The site on ribose 5-phosphate isomerase B from the Cyanobacteriota/Melainabacteria group mixes nonpolar side chains with acidic and basic ones across helices and loops. A binder must cover this uneven surface without burying charges that have no partner.

Target sequence: MQAFVIGSDHAGFDLKQHLVAYLQGQGITVEDVGCHSPERCDYPDSSAQVAQAMRDRNIAHGILCCGSGIGVAMGANRHPWVRAVTANDVFTAKMSRLHNDANVLCMGQRFIAPAMAEEILTVFMNTAFEGGRHQGRVDKLTELSSPTTTGNPH

Starting three-helix minibinder: SDEEEAEFYSEQFKAMFEEYVERGASLEEIIRKYEKYLEYFKSKGGEYPEGVEIAELRLRALREIEEQ

The two are predicted to dock like this:
């Protein structure tokens, strides 16, 4: 993974700042879409900003930080091109890549020490999607967002 | 109860850490990392009580695996 869009709400701001510095120290391009201060900003807005920037800037992967990592994942997953995972450990991050082709990593500042977040992010970055039988399930997930879905239309 | 909740979370973390060890991770190195994570949260002066609680439950699970 060569570039990321990163965002946070106010509760995840410090963790986001840590991860920006971590990625920059490795020579990885990171597009920080905010919050840009510890002042109040809400997780649905931050999720939308990351998802929009990923599409608009053609950046395949994102990172979202909040207090728990849960709300940002819910908000990001409103966007059909996003497969967000809340990963509070390296195993969850790895499995989300191997089996689910997750493209947005969500972490909680209240639960994840900065050094742990570095490990989680490194595993997420370095784990390839397995494809094979998992591709069909990911395609079904994408199809749920399609206007041509044969289920209950919106 | 608090004790029933702690036991439940410890069993969930134990299953996860057993998977790590089965995949070749060093149990000793994992324990050392999680001790450092606990120290980090404790150094925050009570600002992140959830981080302390989770780190303690993870270490409990790791030490139970070590005792096998």
């Amino acid at each position: 993974m060569q570039a990321f869009v990163i965002g946070s709400d106010h509760a995840g701001f410090d963790l986001k700042q840590h991860l920006v510095a971590y990625l920059q120290g490795q020579g990885i391009t990171v597009e920080d879409v905010g919050c840009h201060s510890p002042e109040r900003c809400d997780y649905p807005d931050s999720s939308a900003q990351v998802a929009q920037a990923m599409r608009d800037r053609n950046i395949a992967h994102g990172i979202l930080c909040c207090g728990s990592g849960i709300g940002v994942a819910m908000g990001a997953n409103r966007h059909p091109w996003v497969r967000a995972v809340t990963a509070n450990d390296v195993f969850t991050a790895k499995m989300s890549r191997l089996h689910n082709d997750a493209n947005v990593l969500c972490m909680g500042q209240r639960f994840i020490a900065p050094a742990m977040a570095e490990e989680i992010l490194t595993v997420f970055m370095n784990t390839a999607f397995e494809g094979g039988r998992h591709q069909g399930r990911v395609d079904k997930l994408t199809e749920l967002s399609s206007p041509t879905t044969t289920g209950n239309p919106h | 109860s608090d004790e029933e909740e702690a036991e439940f979370y410890s069993e969930q973390f134990k299953a996860m850490f057993e998977e790590y060890v089965e995949r070749g991770a060093s149990l000793e190195e994992i324990i050392r990392k999680y001790e450092k994570y606990l120290e980090y949260f404790k150094s925050k002066g009570g600002e992140y009580p959830e981080g302390v609680e989770i780190a303690e439950l993870r270490l409990r699970a790791l030490r139970e695996i070590e005792e096998q």

Structures and outcomes are computed rather than measured, with each swap's effect inferred from how a prediction model scores the interface. Residues cited with numbers up to 68 belong to the binder, and higher numbers to the target.

## Design 1: M16S

Met16, in helix 1 of the binder, rests against target Asp89. With serine here, predicted binding is improved, and this becomes the working design. Ser16 and Gln12 both hydrogen-bond to Asp89, while Ala15 takes over from Glu19 and Tyr20 against target Phe91. A small hydroxyl side chain probably suits the carboxylate better than methionine does.

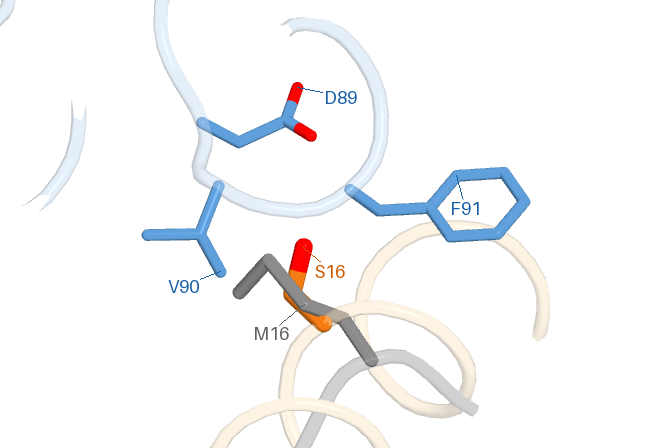
M16S near target Asp89, Val90 and Phe91, with the old binder laid onto the new pose (old side chain gray, new orange, target residues blue). Only one of the repeated predictions is pictured each time, with dashes for its possible hydrogen bonds; some don't hold up in repeat predictions, and the text doesn't count them.

## Design 2: E19D/Y37I/F41V

Glu19 in helix 1 touches target Val90 and forms a salt bridge with Lys94. In helix 2, Tyr37 contacts Ala113, Ala115 and Met116 and hydrogen-bonds to Glu119, while Phe41 covers the Arg110–Ala113 loop. The design scores far below the working design. No reliable pose emerges; the smaller side chains may fail to reach their partners, but no single swap can be blamed.

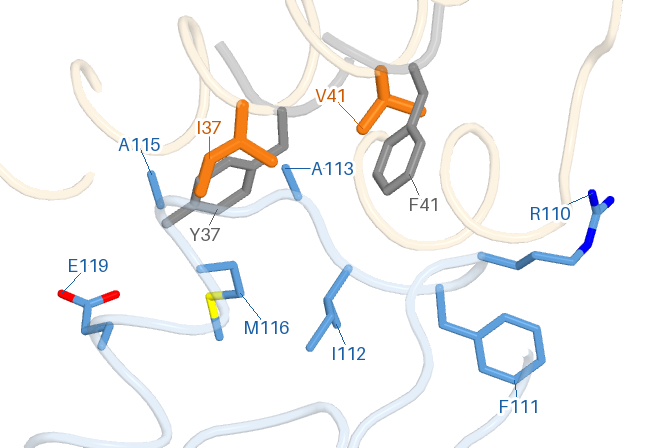
Y37I and F41V with target Arg110–Ala113, Ala115, Met116 and Glu119.

## Design 3: K33Y/G51W/R58L

Lys33 in helix 2 pairs with target Glu119. In helix 3, Gly51 makes a backbone-to-backbone hydrogen bond with Arg110, and Arg58 grazes Met116. The variant is a far poorer predicted binder. Its placement is uncertain, so crowding of the target loop by tryptophan is only one possible cause.

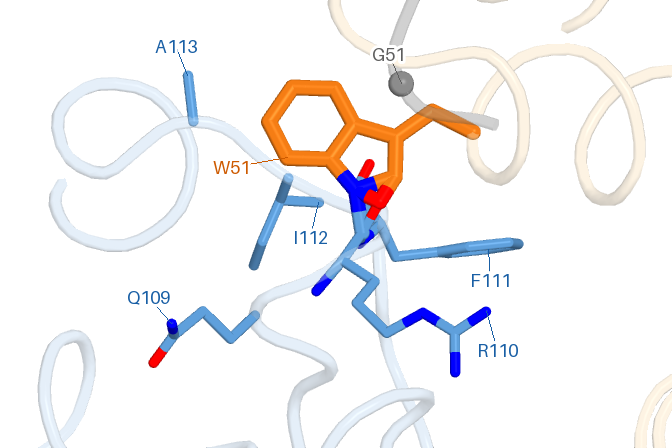
G51W beside the target loop from Gln109 to Ala113.

## Design 4: A15P

Ala15 in helix 1 lies against target Phe91. Proline here is predicted to destabilize the complex. The Phe91 contact disappears, as do the hydrogen bonds from Gln12 and Ser16 to Asp89, although Arg58 gains one to the Asn88 backbone. Proline lacks a backbone amide hydrogen and may shift the helix in this particular sequence.

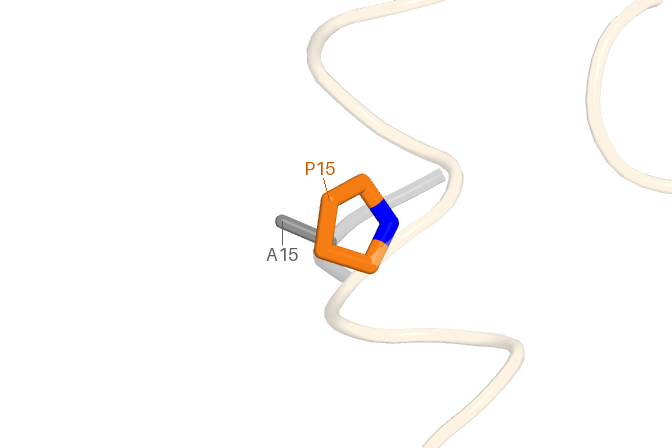
A15P with the old binder laid onto the new pose and no target residue near enough to draw.

## Design 5: S16N/Y40F/F41L

Ser16 hydrogen-bonds to target Asp89, Tyr40 in helix 2 sits on Ala113 and Pro114, and Phe41 spans Arg110–Ala113. Predicted binding is greatly reduced. The model cannot place this binder with confidence. Loss of the Phe41 ring, shared with design 2, is a plausible cause, though neither design isolates it.

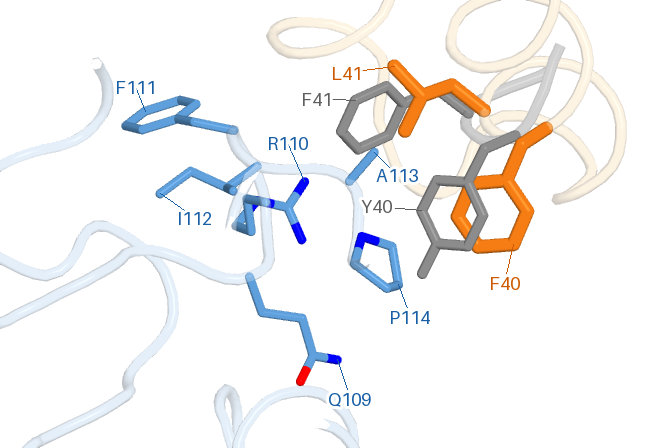
F41L and Y40F with target Gln109–Pro114, the variant laid onto the earlier design's pose.

## Design 6: E19V/A25K/K33L

Glu19 touches target Val90 and pairs with Lys94, Lys33 pairs with Glu119, and Ala25, in the loop after helix 1, has no steady partner. The combination is superior by the score and becomes the working design. Val19 nestles against Val90, Phe91 and Val123, Lys25 takes over the Glu119 salt bridge, and Leu33 contacts Ala115, Met116 and Glu119. Tyr37 moves its hydrogen bond from Glu119 to the Phe111 backbone. The swaps seem to add nonpolar contact while keeping a countercharge for Glu119.

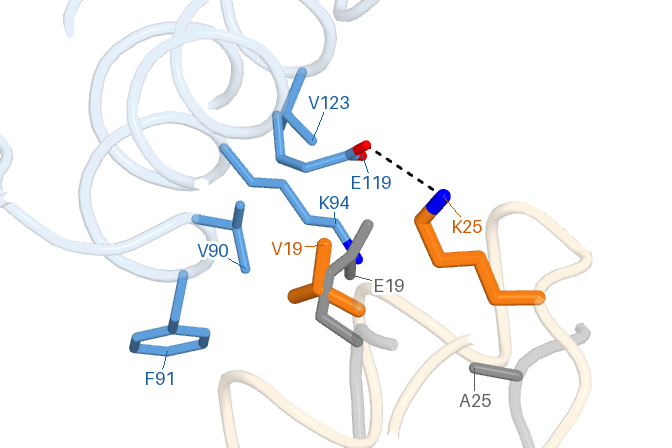
E19V and A25K with target Val90, Phe91, Lys94, Glu119 and Val123.

## Design 7: Y48W

Tyr48, in the loop before helix 3, leans on target Arg110. With tryptophan, predicted binding is essentially unchanged, and the swap is not kept. Trp48 meets Phe111 instead, apparently an even exchange.

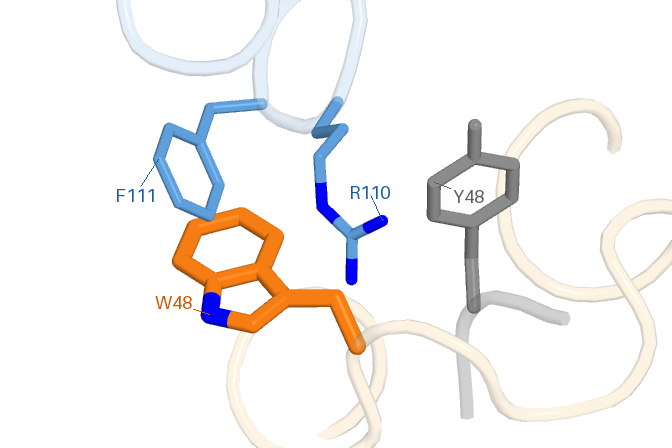
Y48W beside target Arg110 and Phe111.

## Design 8: V19E

Val19, which contacts target Val90, Phe91 and Val123, reverts to glutamate. This single swap scores far below the working design. Glu19 still touches Val90 and regains the Lys94 salt bridge, but loses Phe91 and Val123. Covering the nonpolar patch appears to be worth more than the ion pair, which suggests that valine contributes to the gain in design 6.

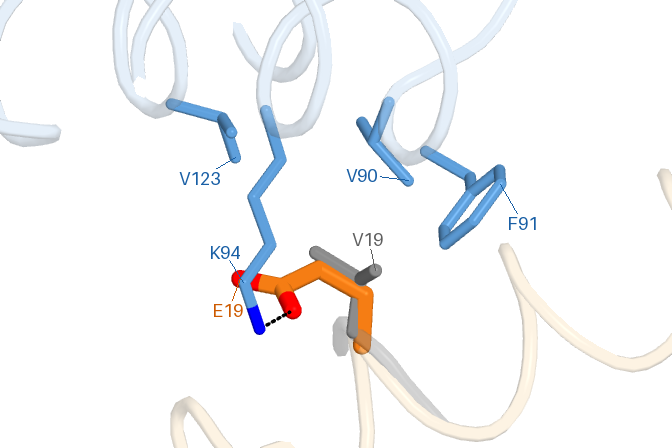
V19E among target Val90, Phe91, Lys94 and Val123.

## Design 9: V19S/K25E

Val19 occupies that same patch, and Lys25 is salt-bridged to target Glu119. Together, the swaps are predicted to destabilize the complex severely. There is no trustworthy pose to inspect, but serine would offer little nonpolar surface, and Glu25 could repel Glu119.

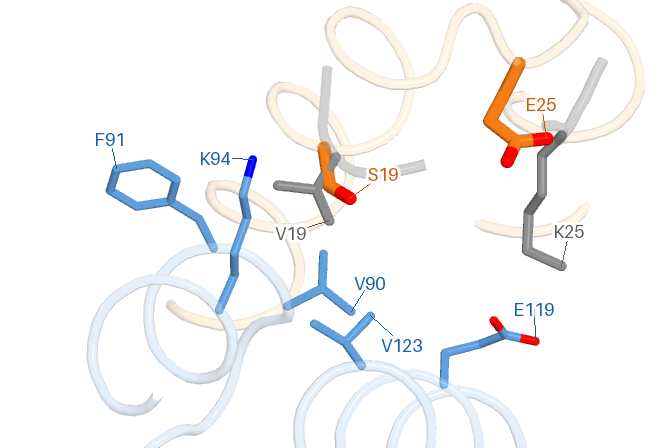
V19S and K25E with target Val90, Phe91, Lys94, Glu119 and Val123, the variant laid onto the earlier design's pose.

## Design 10: Y40S

Tyr40 lies over target Ala113 and Pro114. The serine variant is a poorer predicted binder. Ser40 only brushes Ala113, so it is probably too short to cover the surface that the ring shields.

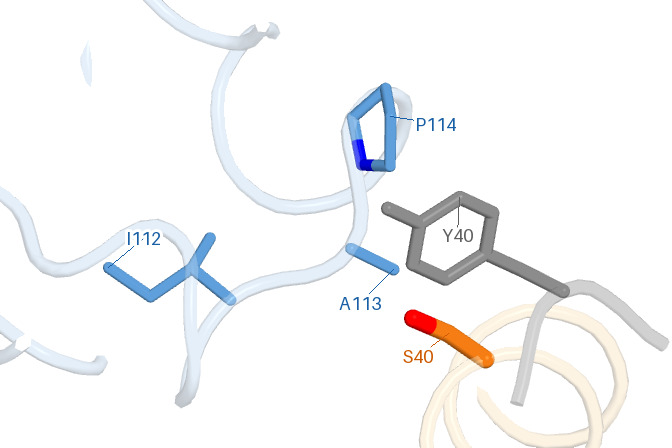
Y40S near target Ile112, Ala113 and Pro114.

## Design 11: Y37S/K44L

Tyr37 contacts target Ala113 and Met116 and hydrogen-bonds to the Phe111 backbone; Lys44, further along helix 2, makes no lasting target contact. The design scores far above the working design and replaces it. Ser37 only skims Ala113 and Met116, Leu44 has no steady partner, and Tyr48 gains contact with Gln109. These contacts do not explain so large a gain, and neither swap is tested alone.

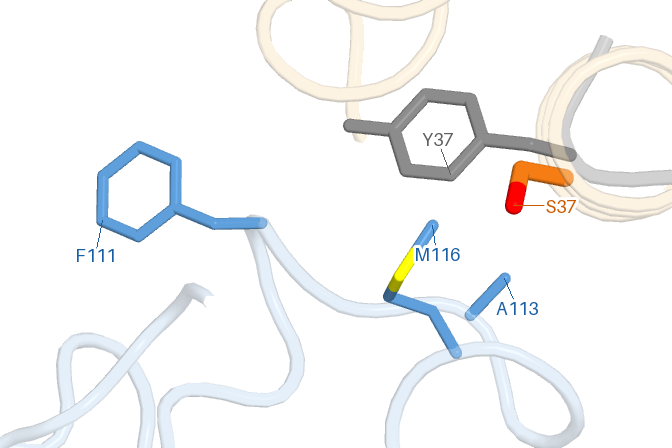
Y37S with target Phe111, Ala113 and Met116.

## Design 12: A15P/R23M/E64Y

In helix 1, Ala15 touches target Phe91, and Arg23 pairs with Glu119 while resting on Val123. Glu64 in helix 3 has no regular target contact. Predicted binding is improved, and all three swaps are carried forward. Met23 lies on Glu119 and Val123, Tyr64 stays out of the interface, Val19 reaches Lys94, and the Glu47 and Gly51 backbones hydrogen-bond to Arg110. Unlike in design 4, Pro15 keeps the Phe91 contact. Its effect may depend on the surrounding sequence, or the other swaps may offset its cost.

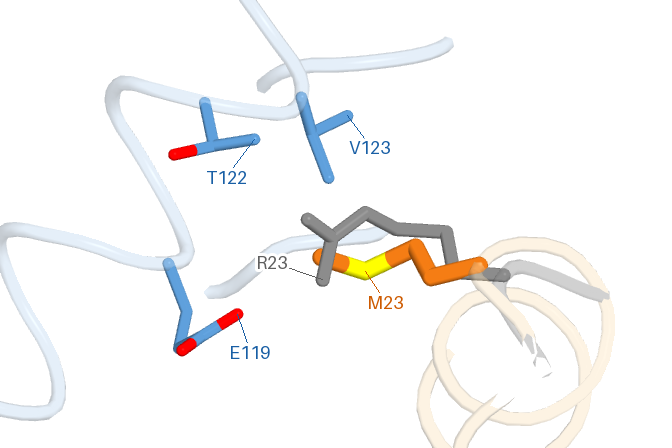
R23M beside target Glu119, Thr122 and Val123.

## Design 13: M23D/K25A/L33E

Met23, Lys25 and Leu33 all contact target Glu119, with Met23 also on Val123 and Leu33 on Ala115 and Met116. The variant is inferior by the score. Asp23 and Glu33 make only glancing contact, and Ala25 loses the salt bridge. Adding acids near Glu119 while removing its countercharge is likely to be unfavorable.

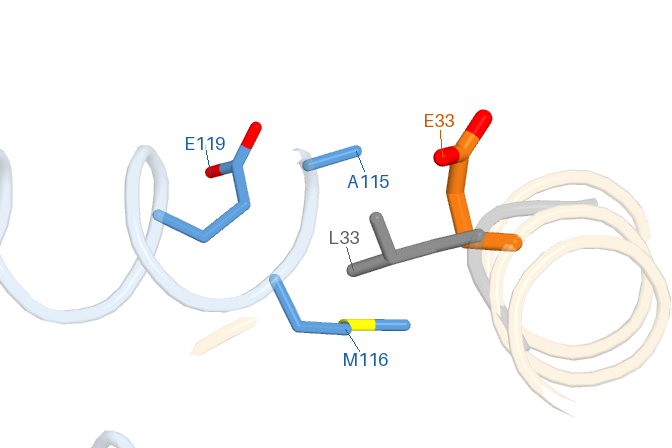
L33E with target Ala115, Met116 and Glu119.

## Design 14: Y20L/L33A

Tyr20 in helix 1 touches target Val90, and Leu33 meets Ala115, Met116 and Glu119. The design scores about level with the working design, which is retained. Leu20 keeps the Val90 contact, whereas Ala33 hardly reaches Met116. A restored Ser16–Asp89 hydrogen bond and a new Met23–Thr122 contact may offset the losses, which include Val19's contact with Val123.

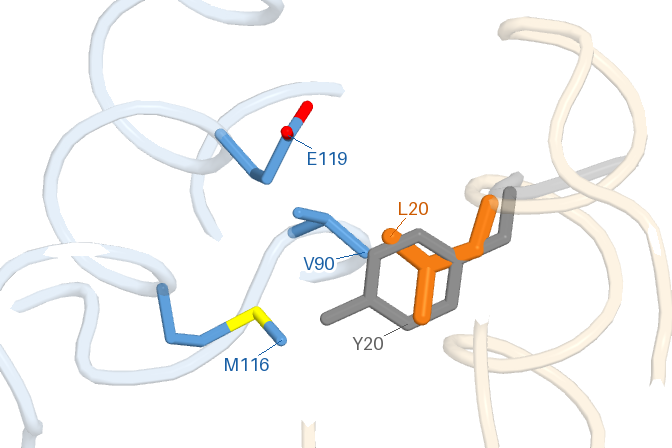
Y20L with target Val90, Met116 and Glu119.

## Design 15: V19A/K25A/G51A

Val19 sits among target Val90, Phe91, Lys94 and Val123, Lys25 pairs with Glu119, and Gly51 hydrogen-bonds to the Arg110 backbone. With alanine at all three, predicted binding is sharply reduced. Ala19 retains only Phe91, the salt bridge is gone, and Ala51 merely grazes Arg110 and Phe111. Glu47 and Tyr48 also lose their hydrogen bonds to the target loop, perhaps because the added methyl group pushes it away. Any of the swaps could contribute.

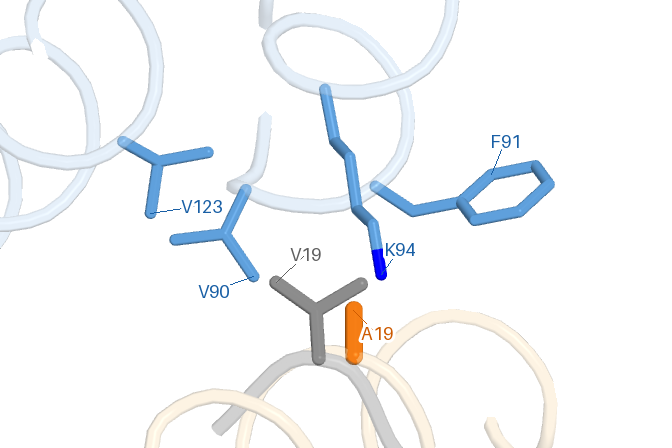
V19A among target Val90, Phe91, Lys94 and Val123.

## Design 16: M23L

Met23 rests on target Glu119 and Val123. Leucine leaves predicted binding about unchanged, so methionine stays. Leu23 only brushes Val123, and Lys25 lies less closely against Glu119, suggesting that a snug fit at position 23 matters little.

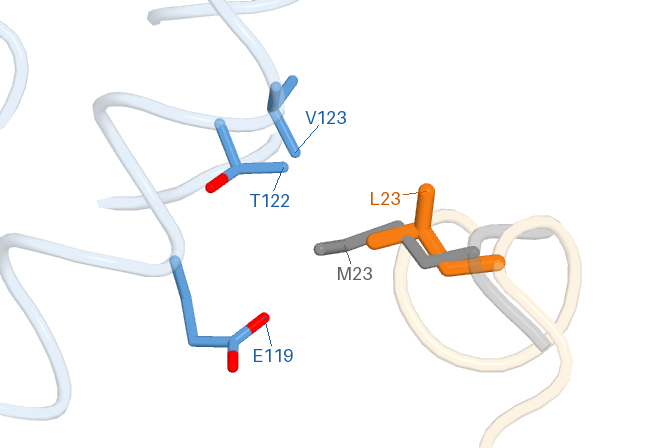
M23L near target Glu119, Thr122 and Val123.

## Design 17: P15A/E47D/E50D

Pro15 touches target Phe91, and the backbone of loop residue Glu47 hydrogen-bonds to Arg110. Glu50 in helix 3 forms a salt bridge with Arg110 and lies against Phe111. The result is a far poorer predicted binder. Ala15 and Asp50 keep their partners and Ser16 bonds to Asp89, but Asp47 loses Arg110 and Val19 loses Lys94. The shorter acids may disturb the fit around Arg110, although the contacts explain the size of the drop poorly.

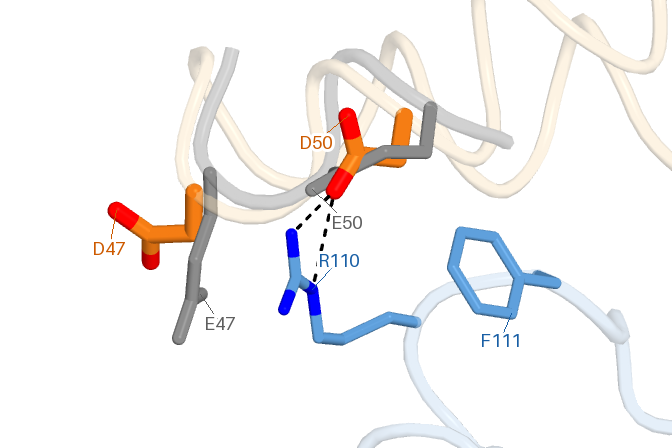
E50D and E47D beside target Arg110 and Phe111.

## Design 18: S16A/L33F/E50I

Ser16 lightly touches target Asp89, Val90 and Phe91, Leu33 contacts Ala115, Met116 and Glu119, and Glu50 engages Arg110 and Phe111. The design is markedly inferior by the score. Ala16 remains marginal and Phe33 keeps leucine's partners. Ile50 still meets Phe111 but cannot form the salt bridge, and the Glu47–Arg110 hydrogen bond and Val19–Lys94 contact also vanish. Leaving Arg110 without these polar partners is a likely cause, though it is not isolated.

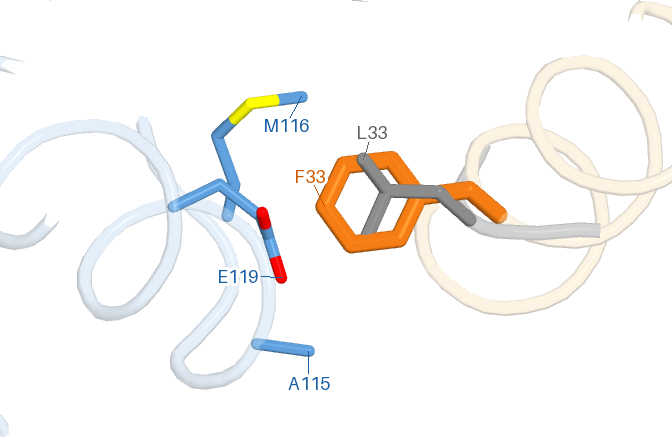
L33F with target Ala115, Met116 and Glu119.

## The final design and the target's preferences

Design 12 is the best overall and scores far above the start, with a confidently predicted interface. It carries A15P/M16S/E19V/R23M/A25K/K33L/Y37S/K44L/E64Y.

Final sequence: SDEEEAEFYSEQFKPSFEVYVEMGKSLEEIIRLYEKSLEYFKSLGGEYPEGVEIAELRLRALRYIEEQ

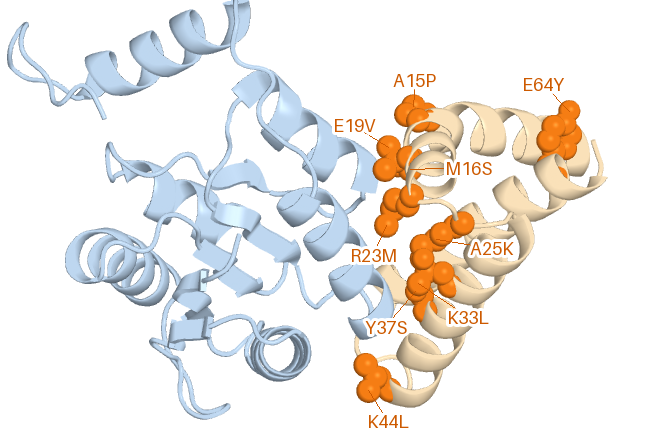
The final complex, with the target pale blue, the binder pale orange and side chains that differ from the start as orange spheres.

The predictions favor a binder that covers the target's nonpolar patches and complements the charges beside them. Single swaps give the firmest evidence: valine rather than glutamate at position 19 against Val90, Phe91 and Val123, and tyrosine rather than serine at 40 over Ala113 and Pro114. Serine is also favored over methionine at 16, although its hydrogen bond to Asp89 does not persist in the final model.

Combined swaps point less certainly to an aromatic ring at 41 on the Arg110–Ala113 loop, a lysine at 25 for Glu119, and Glu47, Glu50 and Gly51 around Arg110. Ser37 and Leu44 are strongly favored as a pair, for unclear reasons. Positions 20, 23, 33 and 48 appear to tolerate some nonpolar alternatives, while proline at 15 needs judging in context. The predictions argue against charged or very small residues at 19, smaller side chains at 40 and 41, acids near Glu119, added bulk at 51, and removing the polar partners of Arg110.